Ranked variants of a minibinder against an acyl-CoA thioesterase

The target is an acyl-CoA thioesterase from Alphaproteobacteria.

Target sequence: MEMEFECYRGVVHPWLCDAMGHMTTRHYTAMFDDASYHMFSMLGFTPEHLASGIGLADVKLTTSFLAELNAGALVIIHGKVTRIGTKSLTAFYRMSNLHTGETAATVEAVTAQFNLKTRRAIPLLPEIREGAARHLAEGTAPPA

Starting binder sequence: SDVRRGRTVEFTKVFFADGKRFSLPSDPELSPYSLSDLAGLDPQSDEYIDRVFDRANAAYAAGDNEEANEDAIFDS

Backbone model:
Amino acid sequence: MEMEFECYRGVVHPWLCDAMGHMTTRHYTAMFDDASYHMFSMLGFTPEHLASGIGLADVKLTTSFLAELNAGALVIIHGKVTRIGTKSLTAFYRMSNLHTGETAATVEAVTAQFNLKTRRAIPLLPEIREGAARHLAEGTAPPA
Amino acid sequence: SDVRRGRTVEFTKVFFADGKRFSLPSDPELSPYSLSDLAGLDPQSDEYIDRVFDRANAAYAAGDNEEANEDAIFDS
């Protein structure tokens, strides 16, 4: 977690919640998805890449739900790159309640770069690999 | 609340040229295109990634509904 950086802030609006005032799981996932867009922008992925036919696909997402978030809560998500592969990278995201500091959920995401027309994975573009390398967490203790 | 403490959900999202995302669950009871037989493979390996794209492309070609798959994943 030493190299974590903020990639999302949000609000648990009442319309994201069930009748008991707790945010539903699909909205946790939506917020992590938003966080991933910000993460990849920080790694160097641009609208021009997408327009040229390069996409990103989450080939494995592992979400752990740890605590409820009540209507009105403020959400912050921190992320880090944990492993860089040939065609993919692994990132870890941690969602926290801003005011209590409690971790509400986590995601381990393996994201591959792919060609939108062929729908096949491709090697990371050099600029994306370099951006990921600059954000790679080093010396971090393994998660519990 | 449908949030259960310690609940873990695994799935895949593939982004297609038309902007749609396609979600594949790990649980074979939720989709014939599930990824359960890939358990134990390194998700960053060529074998895993190629099989994910094979399954996603097959599901897309069959016309599987993205919204229904996501509902099954998160309502389970």

All structures and binding effects described here are computed predictions, not measurements.

1. T8H changes a threonine in the binder's first strand that hydrogen-bonds to target S64. Should it be adopted, the target is predicted to be held about equally tightly. Histidine keeps the bond and also rests against S64, so either polar side chain seems to serve. The starting design remains the incumbent, the best so far.

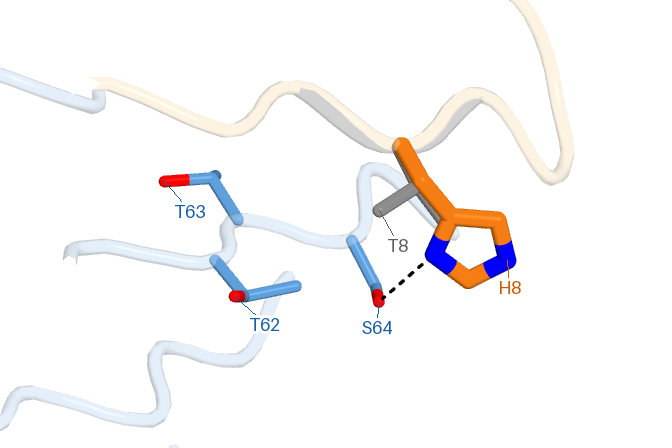
T8H beside target T62, T63 and S64, with the old side chain gray, the new one orange and target residues blue. Only one of the repeated predictions is pictured each time, with dashes for its possible hydrogen bonds; a bond that most other predictions lack is treated as absent in the text.

2. V3A/P43A alters two binder loop residues: V3 touches target T25, Y28 and E68, and P43 lies against target K60 and V110. Once both mutations are made, the modelled interaction is essentially preserved, and neither is kept. A3 has no lasting contact, while A43 retains proline's partners. Binder R4 now reaches target T25, which may offset the loss.

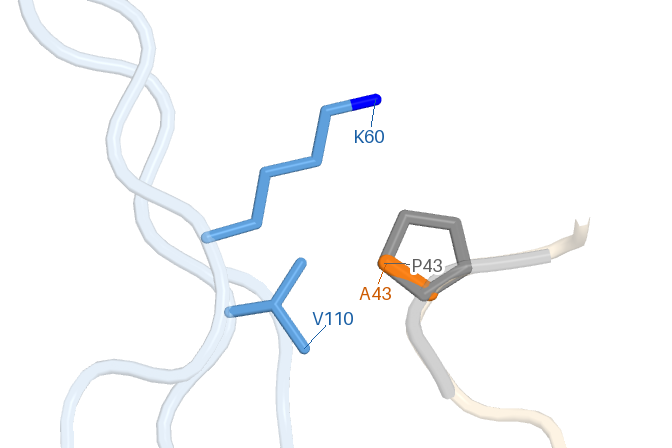
P43A with target K60 and V110.

3. R4F replaces a binder loop arginine that only grazes target F65. In the model, it renders the binder no more or less sticky, so the incumbent stands. The ring settles against target A67 and E68, but binder S1 and D2 lose contacts with target D18 and T24, possibly an even trade.

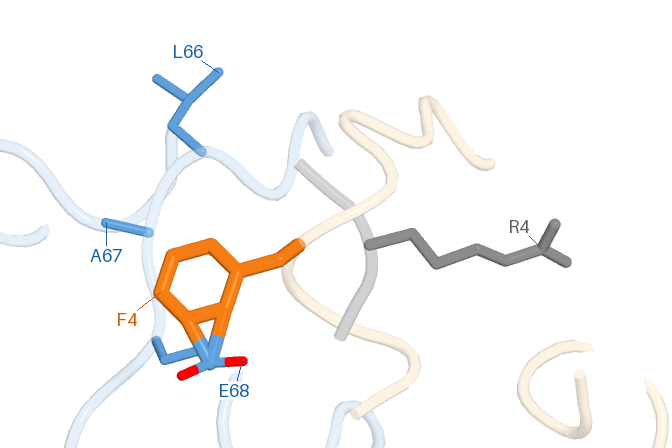
R4F with target L66, A67 and E68.

4. Q44N/Y48P changes a binder loop glutamine that hydrogen-bonds to target R83, S88 and T90, and a second-helix tyrosine that lies against target V59 and K60 and bonds to the V59 backbone. Relative to the incumbent, the pair greatly weakens the predicted association and is dropped. The mutant cannot be placed reliably on the target. Proline removes the ring and hydroxyl and probably disturbs the helix, while asparagine may be too short for glutamine's partners, but their shares of the damage cannot be separated.

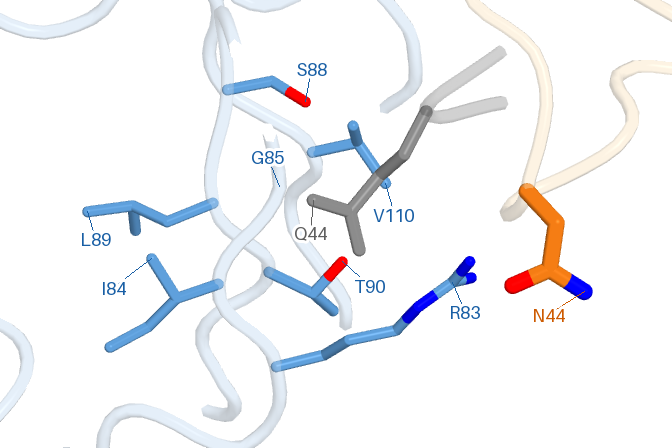
Q44N laid onto the earlier design's pose, with target R83, S88, L89, T90 and V110.

5. R21K swaps an arginine in the binder's second strand that forms a salt bridge with target D33. Under this mutation, the interface is expected to become neither stronger nor weaker, and arginine stays. Lysine keeps the charge but finds no stable partner, suggesting that the bridge contributes little.

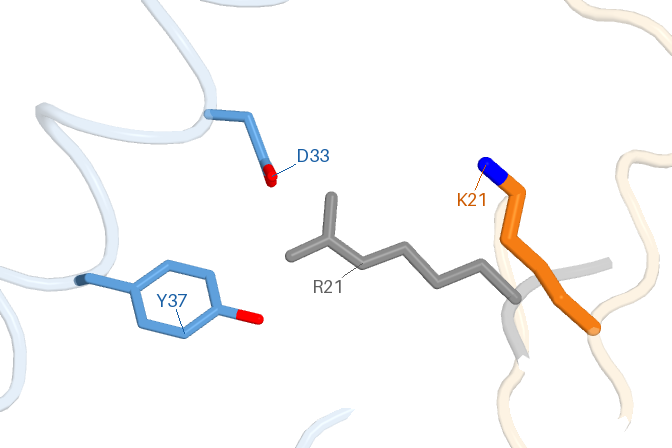
R21K with target D33 and Y37.

6. S26F puts an aromatic ring on a binder loop where serine has no persistent target contact. The thing to know about S26F is that it strengthens the predicted interaction, making this mutant the incumbent. F26 leans on target K60, which also gains a salt bridge with binder E10, while binder T12 loses its hydrogen bond to the target V59 backbone. The ring plausibly covers the lysine's hydrocarbon stem and steadies its charged tip.

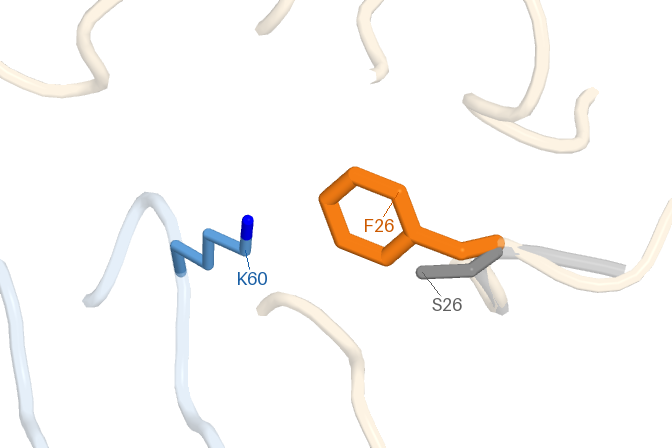
S26F with target K60.

7. D54L removes an aspartate in the binder's second helix that pairs with target R120. Should it be adopted, the computed hold on the target will be about as tight, so it is not carried forward. Leucine makes no regular contact. Binder D50 also pairs with R120, which may make this bridge dispensable.

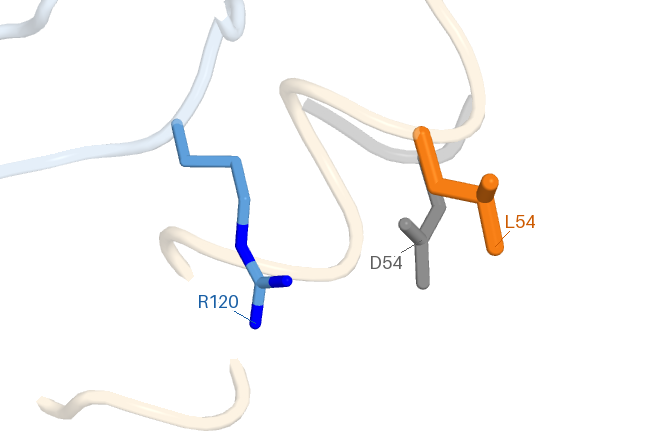
D54L with target R120.

8. V3S puts a small polar residue where the binder's valine now touches target Y28 and E68. Once it is made, the predicted interaction stays much as in the incumbent, which keeps its place. Serine lets go of the target, binder R5 picks up target L66, and binder R7 stops resting on target F65. The valine's contacts appear to matter little.

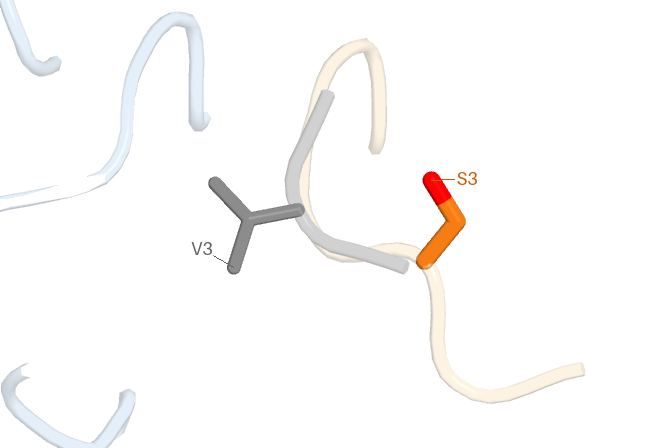
V3S, with the old binder laid onto the new pose and no target residue near enough to draw.

9. F15Y adds a hydroxyl to a ring in the binder's first strand that only skims target L50, L56, F114 and L116. The modelled binder comes out about as sticky as before, and the mutation is left behind. Tyrosine still just brushes L56, F114 and L116, and its hydroxyl apparently finds nothing useful to bond with.

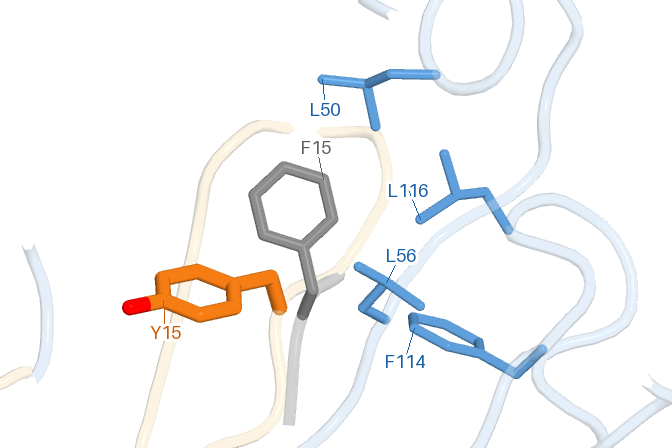
F15Y with target L50, L56, F114 and L116.

10. F16Q replaces the next ring along the binder strand, which lies against target R119. Relative to the incumbent, it hardly alters the computed association and is not kept. Glutamine makes only glancing contact with target L116 and R119. Binder F53 gains contact with target R119 and R120, perhaps covering for the missing ring.

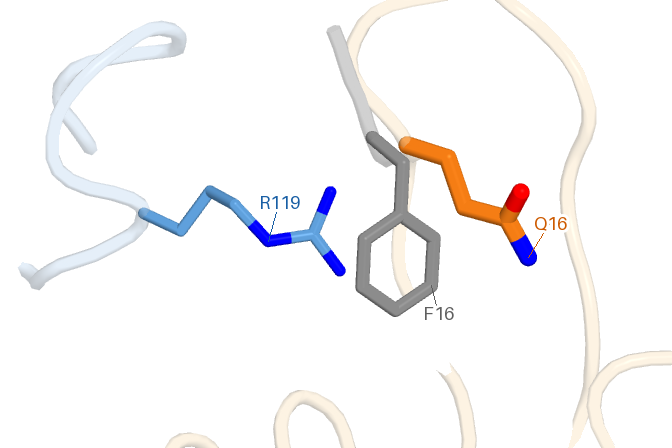
F16Q with target R119.

11. T12A trims a threonine in the binder's first strand that sits against target V59. Under T12A, the interface is predicted to become much stronger, and this mutant takes over as incumbent. Alanine still touches V59, while binder E10 gains a hydrogen bond to target T62, and binder F16 and A17 meet target F114 and L116, respectively. Binder N57 eases off target R119. Threonine had already lost its hydrogen bond to the target, so shedding its hydroxyl and bulk may let the strand seat more closely.

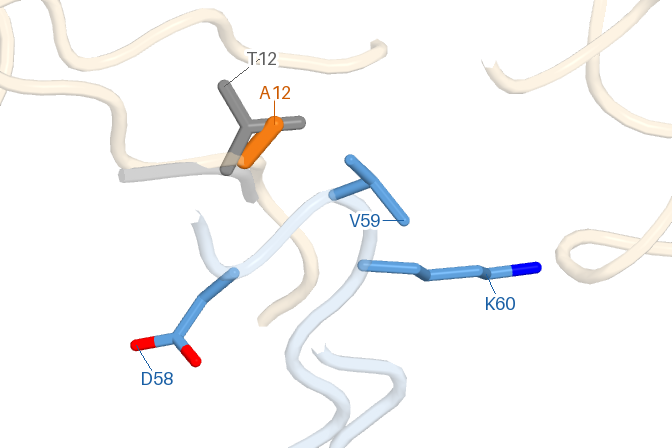
T12A with target D58, V59 and K60.

12. F15M/F74L replaces two binder rings: F15 is at the fringe of target Y37, L56, F114 and L116, and F74, in the third helix, contacts target T29 and F65. The point to note is that the pair strengthens the modelled interaction, so both mutations join the incumbent. M15 stays peripheral, whereas L74 keeps the ring's partners and adds target T25 and R26. Binder N57 returns to target R119, and binder E70 bonds to target T29, though it also nears the like-charged target D33. A better fit for leucine is plausible, but neither mutation is tested alone.

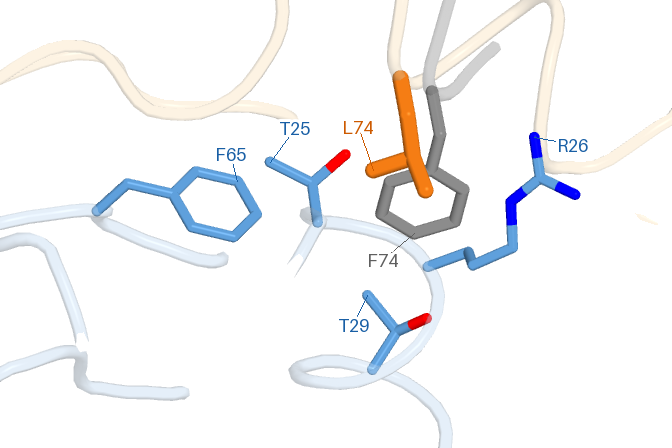
F74L with target T25, R26, T29 and F65.

13. G6R/F11Y alters two residues in the binder's first strand: G6 pairs backbone to backbone with target F65, and F11 does so with target L61 while also resting against it. Should both be adopted, the target is expected to be held about as tightly, so the incumbent stays. Y11 preserves the L61 contacts, and R6 trades its backbone bond for contact with target L66. Binder R7 gains contact with target F65, but hydrogen bonds to target T62 and T29 disappear, so gains and losses may cancel.

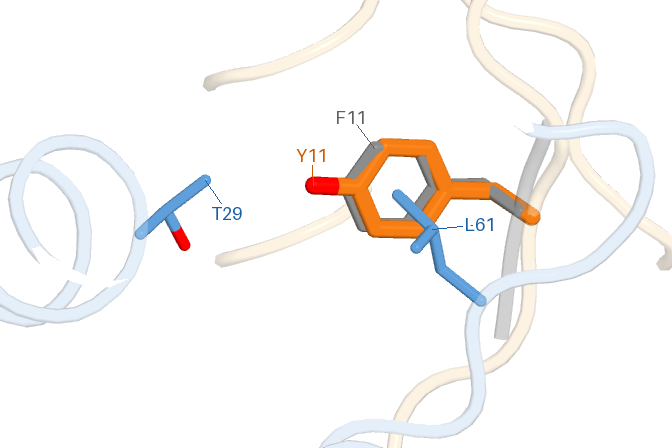
F11Y with target T29 and L61.

14. A17D adds a charge to a binder loop position that touches target L116. Once it is made, the computed interaction is preserved at about the incumbent's level, and alanine is retained. Aspartate keeps the L116 contact and forms a salt bridge with target R119. The cost of drawing those charges out of water may use up the benefit.

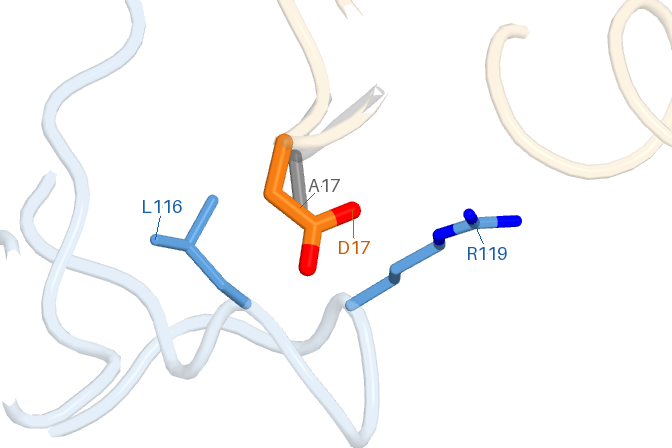
A17D with target L116 and R119.

15. V3L/G6R enlarges the binder valine beside target Y28 and E68, along with the glycine whose backbone pairs with target F65. By prediction, this renders the binder no more or less sticky, and neither mutation is taken up. L3 scarcely reaches E68, and R6 again exchanges its backbone bond for contact with target L66. Binder R4 moves against target E68, while some contacts with target T62, R119 and T29 lapse. The contacts do not explain why these losses cost so little.

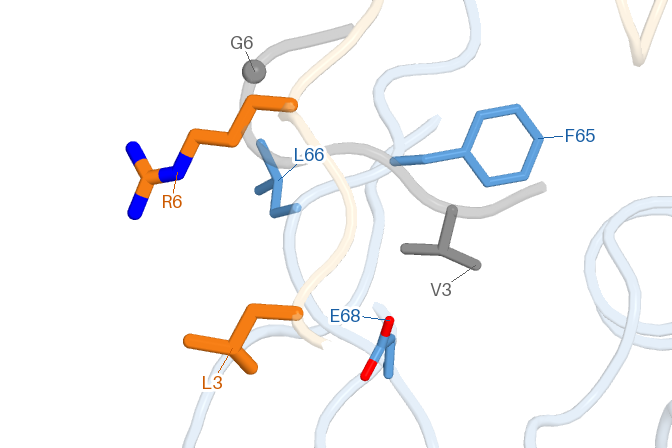
V3L/G6R with target F65, L66 and E68, the old binder laid onto the new pose.

16. F11M puts a flexible side chain at the binder strand position that both touches target L61 and pairs with its backbone. Relative to the incumbent, the predicted association is little changed, and phenylalanine stays. Methionine keeps both kinds of contact, although binder E10 loses its bond to target T62 and binder K13 its bridge to target D33. Together with the tyrosine mutant, this suggests that various large, mostly nonpolar side chains can cover L61.

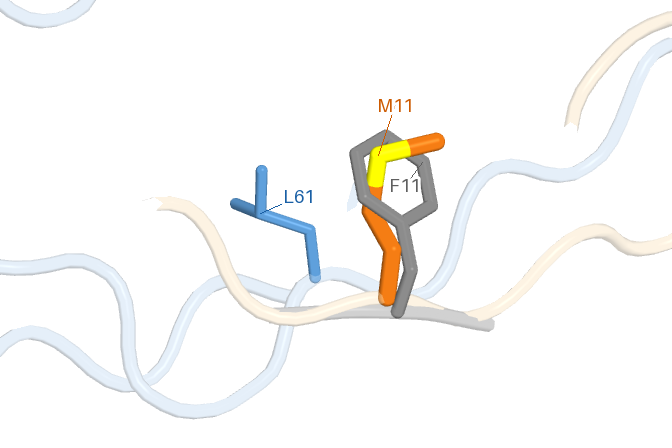
F11M with target L61.

17. K13N/P43L changes a binder strand lysine that bridges to target D33, touches target L61 and pairs with the target D58 backbone, plus the loop proline against target K60 and V110. Under these mutations, the modelled interface becomes neither stronger nor weaker, and the incumbent holds. N13 keeps only the backbone pairing, and L43 keeps proline's partners. Hydrogen bonds to target S88 and T62 are lost, perhaps balanced by gains such as a salt bridge from binder D46 to target K87.

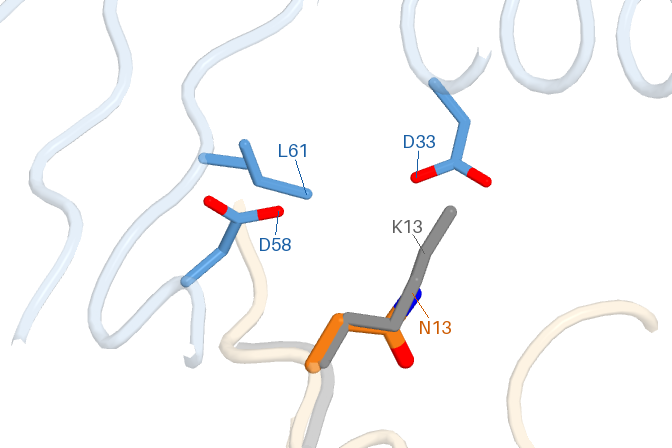
K13N with target D33, D58 and L61.

18. Q44E puts a charge on the binder loop residue that bonds to target R83, S88 and T90 and nestles against target L89 and V110. The thing to know is that it leaves the predicted interaction about where it was, so glutamine remains. Glutamate still touches R83 and bonds to T90, and it adds a bond to the target G85 backbone while giving up the rest. Binder D50 switches from target R120 to target K87. Having glutamine's length may let glutamate find alternative bonds here.

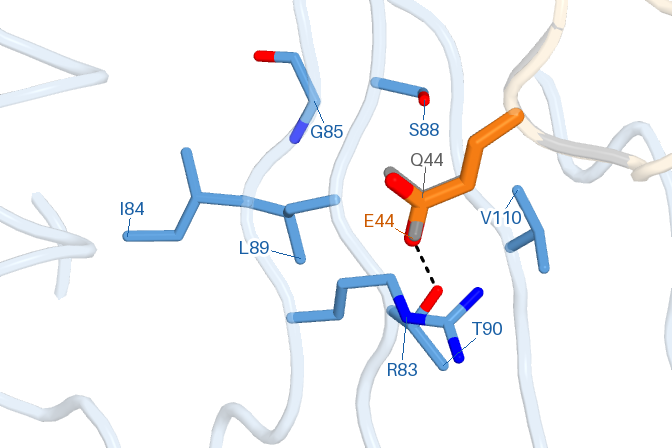
Q44E with target R83, G85, S88, L89, T90 and V110.

19. V3M lengthens the binder loop side chain next to target Y28 and E68. Should it be adopted, the target is predicted to be held about equally tightly, and the incumbent is unchanged. Methionine spreads over target T25, F65, A67 and E68, but binder L74 loses target F65 and binder K13 its bridge to target D33. Mutants carrying alanine, serine or leucine here fare similarly, so this position probably contributes little.

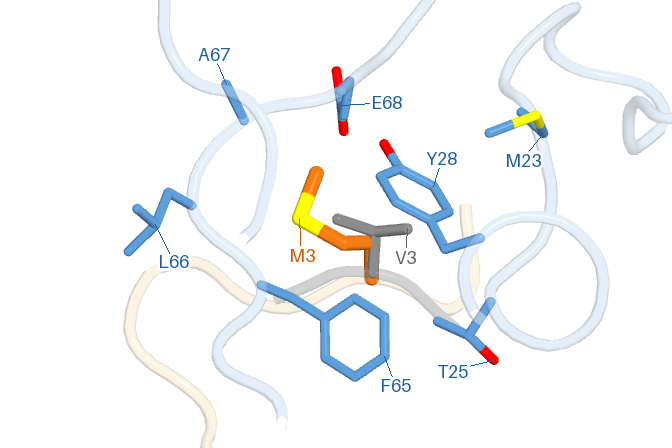
V3M with target T25, Y28, F65, A67 and E68.

The best design overall is mutant 12, which carries T12A/F15M/S26F/F74L. It ranks far above the start in predicted binding, and its interface is modelled with confidence.

Final binder sequence: SDVRRGRTVEFAKVMFADGKRFSLPFDPELSPYSLSDLAGLDPQSDEYIDRVFDRANAAYAAGDNEEANEDAILDS

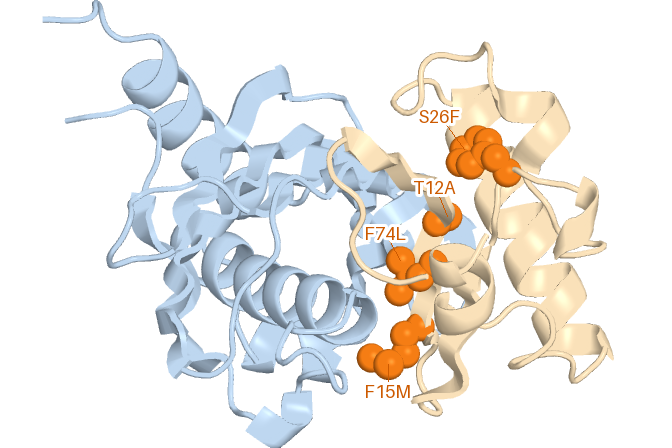
The whole final complex, with the target pale blue, the binder pale orange and the side chains that differ from the start as orange spheres.

The predictions favor a binder whose first strand pairs with the target backbone at D58, L61, T63 and F65. Along that strand, alanine rather than threonine at binder position 12, against target V59, gives the largest gain. Binder position 11 accepts several large, mostly nonpolar side chains over target L61. Target K60 appears best served by an aromatic ring at binder position 26, with binder E10 meeting its charge. Methionine at binder position 15 and leucine at 74 are favored as a pair, the leucine lying against target T25, R26, T29 and F65.

The predictions also favor keeping binder Y48 against target V59 and K60, with glutamine or glutamate at binder position 44 reaching toward target R83 and T90. The change to avoid is shortening that side chain while putting proline into the helix at 48. Little is expected from the substitutions tried at binder positions 3, 4 and 8, or from adding or removing a lone salt bridge at binder positions 17, 21 or 54. On this target, the predicted gains seem to come mainly from nonpolar side chains of a size that fits their site.